# Designing a minibinder against arsenate reductase

Target, arsenate reductase: MLEVYLGNNTNTNQDLLTILTTYGVAYRCTKACEVNREIILSLFAKTTDCFELLSPRFLRFKSQYSISLNEMIQLILQKPDQNLRLPLIVCQNHVYPAIGLDEVRTFLPRQVKEELFQASLMKQVTG

Starting binder: SSPLEDNVEVKAAAIELELKKGDVEEAVEIFKRLGRMIVRWIKRNKGKISKKTLEKVAKTVEELKEMLKAALAN

Predicted starting complex, target first:
Amino acid sequence: MLEVYLGNNTNTNQDLLTILTTYGVAYRCTKACEVNREIILSLFAKTTDCFELLSPRFLRFKSQYSISLNEMIQLILQKPDQNLRLPLIVCQNHVYPAIGLDEVRTFLPRQVKEELFQASLMKQVTG
Amino acid sequence: SSPLEDNVEVKAAAIELELKKGDVEEAVEIFKRLGRMIVRWIKRNKGKISKKTLEKVAKTVEELKEMLKAALAN
């Protein structure tokens, strides 16, 4: 089951979830406004470098100030939709930030990806 | 603080959170990932990590190790 953390773009969110639903991938969603300290720490614990989950703008802000971990988390939580690289997916203890529609297809079952490839070849031959 | 110290502190906080929740098994898994992260970070940054930073990291690792030993004994 995938854990999907949604961004603030409703069209992108809907397109991403439609792909997962259409191909029978189990998932649960969390909105940016539902992100809390426990979620932040859980995500960070799954990364080699927690800064990979943070937006470039937030990282530039952080570099200008000396802040504690607690202060950093509090600042992230003021605007998680802007400060985290959303949407992101957690799969098998790996975190995939800034997921686009091309990247989401890598989470589909291999059989589904093979069927989509065959259908695409058939459309090209018959069109 | 340095990026290594920040990442060590983050994982320490995550380990402590899991221990408060009673999930000792997850806390141990995070500790293993912390160890691998530290080794990889030191290899990538050979000679660029201050002795002070390495001492702080080592102290944190020892404190976490003692917390995990206590949790596993119970």

All structures and binding effects here are computed, not measured, and may be mistaken.

## Binder position 7 and the target loop

Problem 1. What happens when N7K and L17R in the binder's first helix join M37H in its second?

Solution. The variant ranks far worse than the start. Originally, binder Asn7 hydrogen-bonds to target Asp49 and the Cys50 backbone, binder Leu17 rests against target Glu38 and Leu41, and binder Met37 meets target Thr48. The variant cannot be placed reliably, so its contacts are unknown, and no single swap can be blamed.

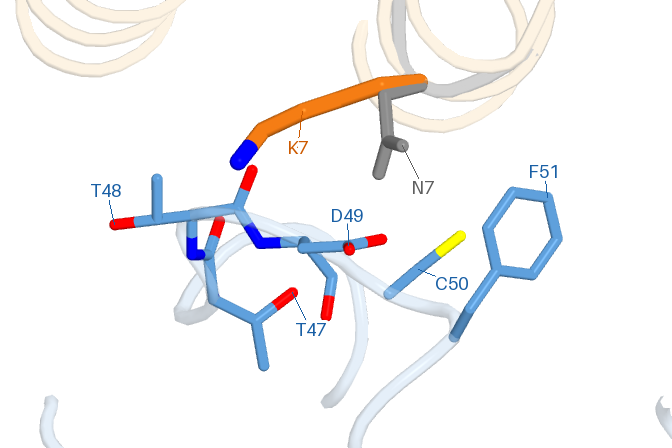
N7K laid onto the earlier pose near target Asp49 and Cys50, with the old side chain gray, the new one orange and target residues blue. Dashes in these pictures mark polar contacts in a single prediction; the text follows the consensus of the predictions, so the two can differ.

Problem 2. How does N7A fare alone?

Solution. It underperforms the start badly in silico, again with no dependable pose. Alanine lacks the amide of binder Asn7, which suggests that hydrogen bonds around the target's Asp49 loop help position the binder.

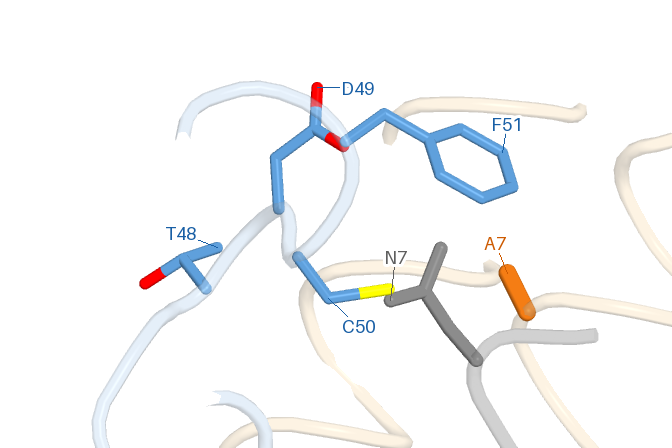
N7A beside target Asp49 and Cys50.

Problem 3. What about N7Y, with I30Q and W41H in the second helix?

Solution. The trio is expected to hurt greatly, so the start remains the current lead. Besides Asn7, it replaces binder Ile30 and Trp41, which lie against target Ala45 and Asp49, respectively. The new pose is too uncertain to interpret, although losing Asn7 may be explanation enough.

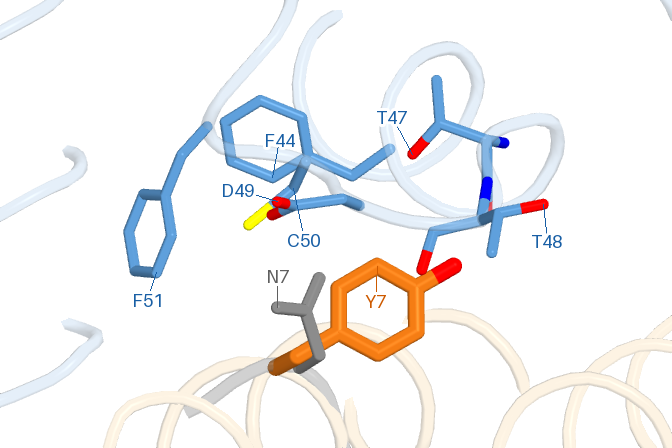
N7Y laid onto the earlier pose near target Thr47, Asp49 and Cys50.

## The target surface around Ala45 and Phe51

Problem 4. What does R33L do in the second helix?

Solution. It ranks worse than the current lead. Binder Arg33 hydrogen-bonds to the backbone of target Ala45, whereas leucine only grazes that residue and has no side-chain donor. The lost bond probably outweighs a new contact between binder Lys11 and target Ala45.

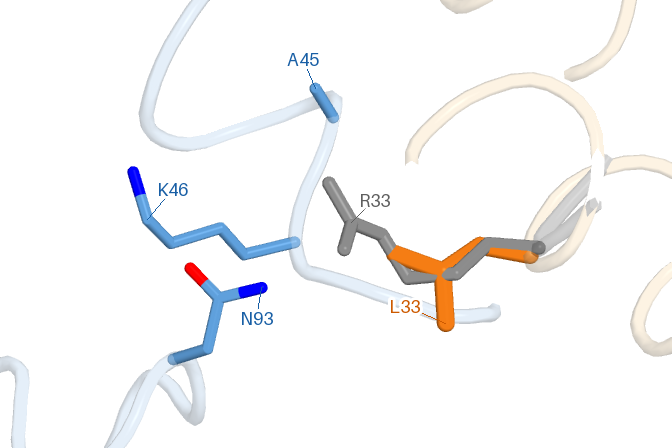
R33L near target Ala45, Lys46 and Asn93.

Problem 5. How do D6Y and V10A, both in the first helix, affect the design?

Solution. The pair ranks better and becomes the current lead. Binder Asp6 touches target Phe51 and forms a salt bridge with target Lys62. Tyrosine gives up the bridge but contacts both residues, extends to target Ser68, Leu69 and Met72, and hydrogen-bonds to the target's Ile67 backbone. Binder Ala10 keeps valine's contacts with target Phe44 and Leu69, while binder Glu9 loses its contact with the latter. A ring plausibly suits this largely hydrophobic patch better than a carboxylate, but neither swap is tested alone.

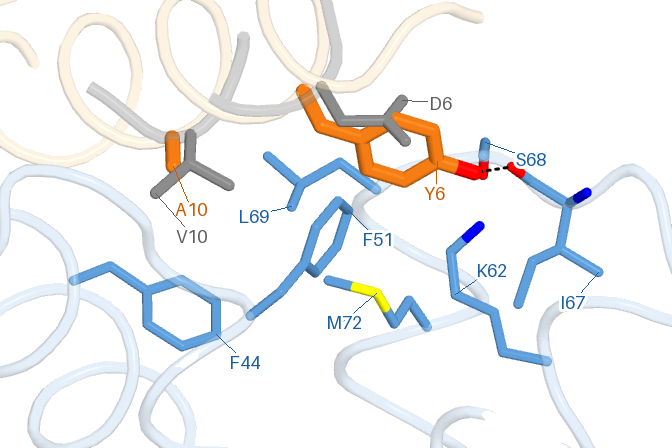
D6Y and V10A among target Phe44, Phe51, Lys62, Leu69 and Met72.

Problem 6. What follows from P3V in the first helix, plus E26K and R33Q in the second?

Solution. This variant ranks far worse than the current lead. Binder position 3 still meets target Phe51, and binder position 26 still only brushes target Asn93. Binder Gln33, however, lacks arginine's bond to target Ala45, and binder Lys11, Ala14 and Trp41 each lose an interaction. Glutamine may be too short, although the other swaps could contribute.

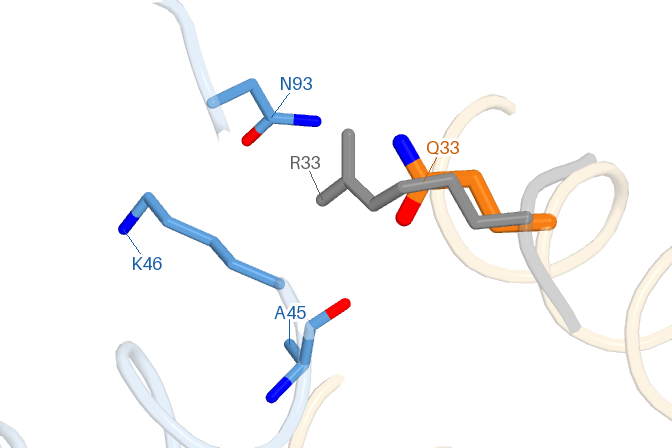
R33Q near target Ala45, Lys46 and Asn93.

Problem 7. How does A14I in the first helix fare alongside R33K?

Solution. Together they are expected to hurt substantially. Binder Ile14 keeps alanine's contact with target Leu41 and adds target Ala45, but binder Lys33 loses the backbone bond there. Contacts also shift at binder positions 6, 7 and 10. Positive charge alone apparently cannot reproduce arginine's bonding, though bulk at position 14 may also matter.

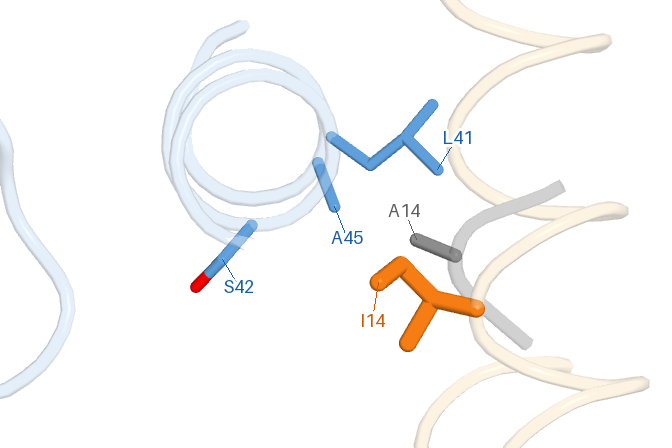
A14I beside target Leu41, Ser42 and Ala45.

## The target from Phe44 to Thr48

Problem 8. What is the effect of K11Y in the first helix?

Solution. It outperforms the current lead in silico and is carried forward. Binder Lys11 hydrogen-bonds to the backbone of target Phe44 and Thr47. Tyrosine bonds to that of target Ala45 and Thr47, while still resting on Ala45, and its rigid ring may hold the bonding group more steadily. Meanwhile, binder Asn7 trades its bond to target Asp49 for bonds to target Thr47, and binder Ile30 eases away from target Ala45.

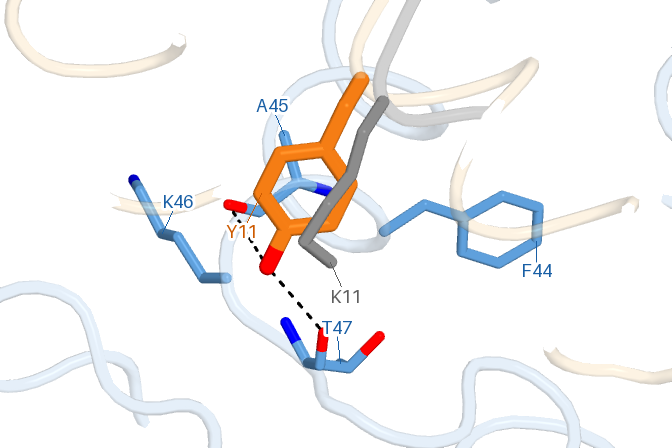
K11Y beside target Phe44, Ala45 and Thr47.

Problem 9. Where does Y11L leave the design?

Solution. It ranks far worse. Leucine preserves the contact with target Ala45 but cannot make tyrosine's backbone bonds, and binder Asn7 switches back from target Thr47 to Asp49. Hydrophobic contact alone seems insufficient here.

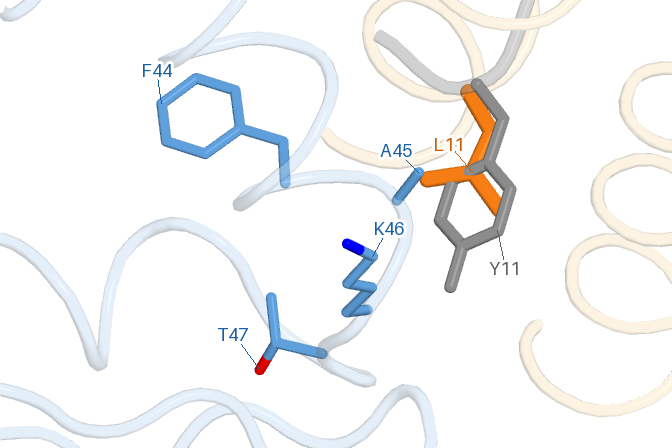
Y11L beside target Ala45 and Thr47.

Problem 10. What does R40K change in the second helix?

Solution. The variant ranks about the same, and the current lead stays. Binder Arg40 leans on and hydrogen-bonds to target Thr48, which lysine scarcely reaches. That bond appears to contribute little.

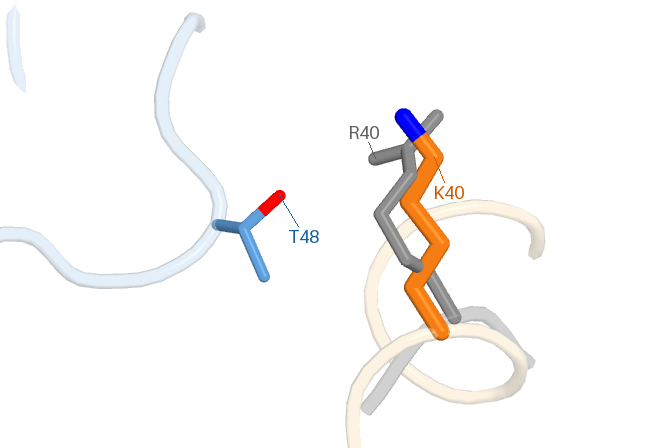
R40K near target Thr48.

## The target's Phe51 patch and Asp49 loop

Problem 11. How does Y6I fare with M37S and W41L in the second helix?

Solution. The combination ranks better, and all three swaps enter the current lead. Binder Ile6 retains only Phe51 and Leu69 among tyrosine's target partners. Binder Ser37 largely gives up methionine's contact with target Thr48, while binder Leu41, like tryptophan, meets target Thr48 and Asp49. Elsewhere, binder Asn7 bonds to target Asp49 instead of Thr47, and binder Arg44 gains a salt bridge to target Glu52. Smaller side chains may let the helices settle differently, but no individual swap can take the credit.

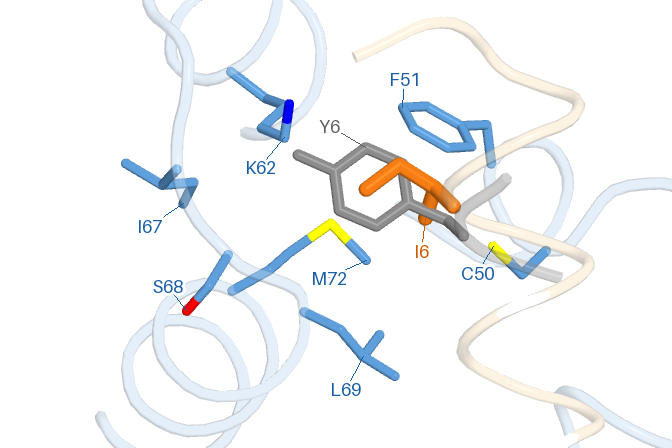
Y6I among target Phe51, Lys62, Leu69 and Met72.

Problem 12. What happens with I6V?

Solution. It is expected to make little difference, and binder Ile6 stays. The shorter valine keeps target Phe51 but loses target Leu69, suggesting that the second contact is dispensable. Binder Glu18 also comes near the like-charged target Glu38, with no evident net cost.

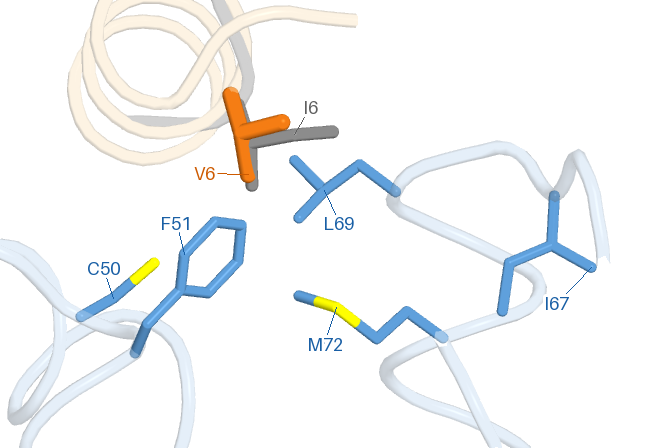
I6V near target Phe51 and Leu69.

Problem 13. How does N7E compare with the current lead?

Solution. It underperforms by a wide margin in silico. Glutamate keeps the bond to the target's Cys50 backbone and adds one to target Thr47. However, it puts negative charge beside target Asp49, previously asparagine's bonding partner, and binder Leu41 loses contact with that residue. Repulsion is a likely contributor, alongside a poorer fit for the longer side chain.

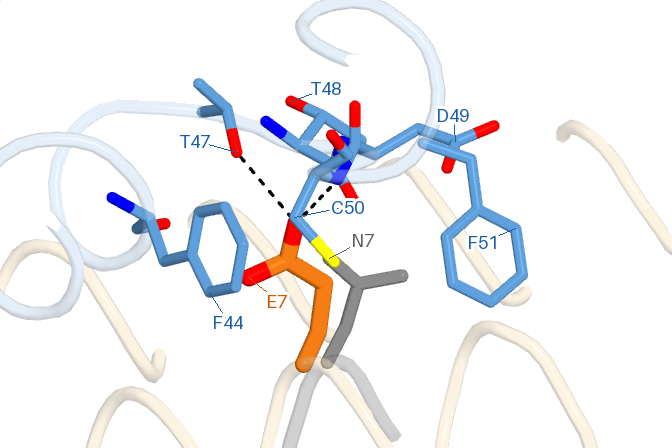
N7E beside target Thr47, Asp49 and Cys50.

## The target's Ala45 helix and adjoining loop

Problem 14. What comes of pairing A14W with R33K?

Solution. The pair ranks far worse. Binder Trp14 spreads beyond target Leu41 to Glu38, Ser42 and Ala45, while binder Leu17 loses target Glu38. Binder Lys33 again misses the bond to target Ala45 and only skims target Asn93. As in round 7, added bulk cannot be separated from the loss of arginine.

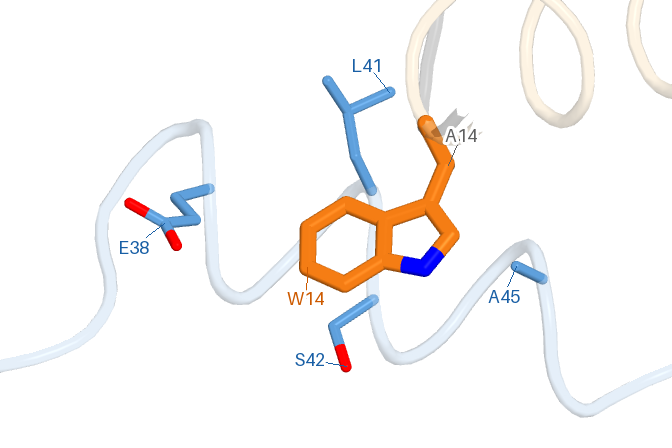
A14W beside target Glu38, Leu41, Ser42 and Ala45.

Problem 15. What do Y11E and I30V do together?

Solution. They are expected to hurt severely. Binder Val30 touches target Ala45 more fully than isoleucine does, but binder Glu11 loses tyrosine's bonds to target Ala45 and Thr47, and several other contacts rearrange. Charged glutamate cannot donate hydrogen bonds to backbone carbonyls, an explanation consistent with round 9, though not isolated here.

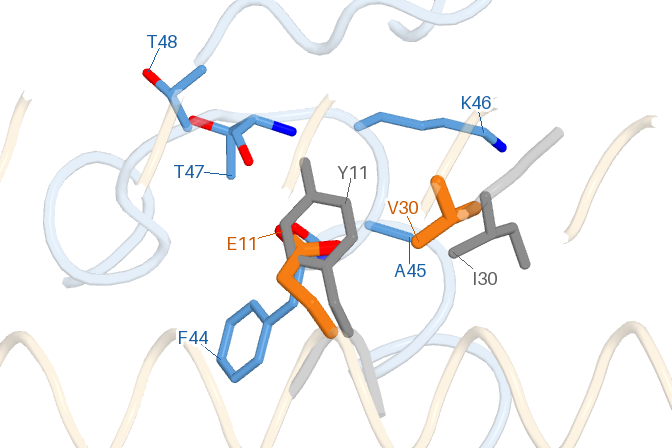
Y11E and I30V near target Phe44, Ala45 and Thr47.

Problem 16. How does S37F fare in the second helix?

Solution. It ranks worse than the current lead. Phenylalanine sits against target Thr48, which serine hardly contacts, but binder Arg40 loses its packing there and binder Asn7 disengages from target Asp49. Binder Glu18 also nears target Glu38. The ring may disturb how its neighbours fit the loop.

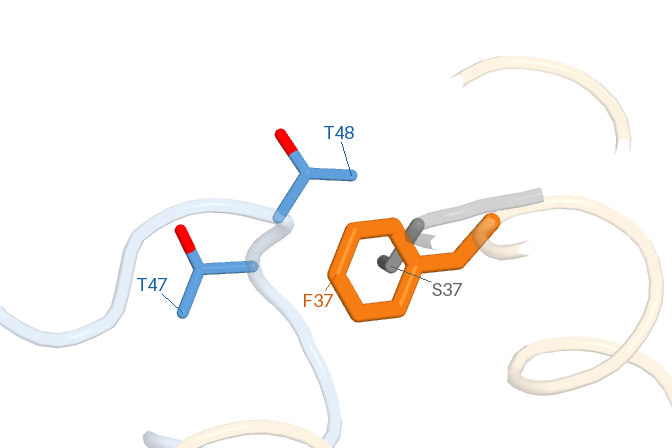
S37F near target Thr47 and Thr48.

## The whole interface

The best design comes from round 11 and ranks far better than the start, with a confidently predicted interface. Its net swaps are D6I, V10A, K11Y, M37S and W41L.

Final binder: SSPLEINVEAYAAAIELELKKGDVEEAVEIFKRLGRSIVRLIKRNKGKISKKTLEKVAKTVEELKEMLKAALAN

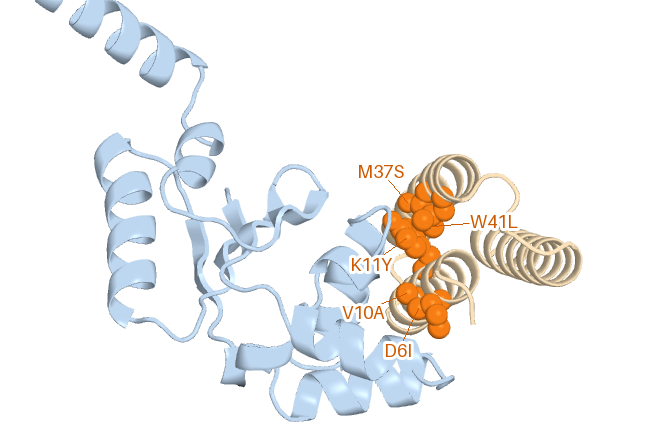
The final complex, with the target pale blue, the binder pale orange and side chains that differ from the start as orange spheres.

The predictions favor hydrogen bonds to this target's backbone from three binder positions: Asn7 to target Cys50, Tyr11 to target Ala45 and Thr47, and Arg33 to target Ala45. These appear to call for a compact neutral amide, an aromatic donor and a long guanidinium-bearing side chain, respectively. Every variant replacing one of them ranks worse.

Around these, the predictions favor a hydrophobic binder residue at position 6 against target Phe51, with isoleucine and valine about equal. In the favored binder, Ala10, Ala13 and Ala14 lie against the target's helices, Ser37 and Leu41 border its loop, and Arg44 pairs with target Glu52. Binder position 40 tolerates arginine or lysine.

On the binder, the predictions argue against negative charge at position 7, side chains without a donor at 11 or 33, and a bulky ring at 37. Larger residues at 14 remain uncertain, because they appear only alongside R33K.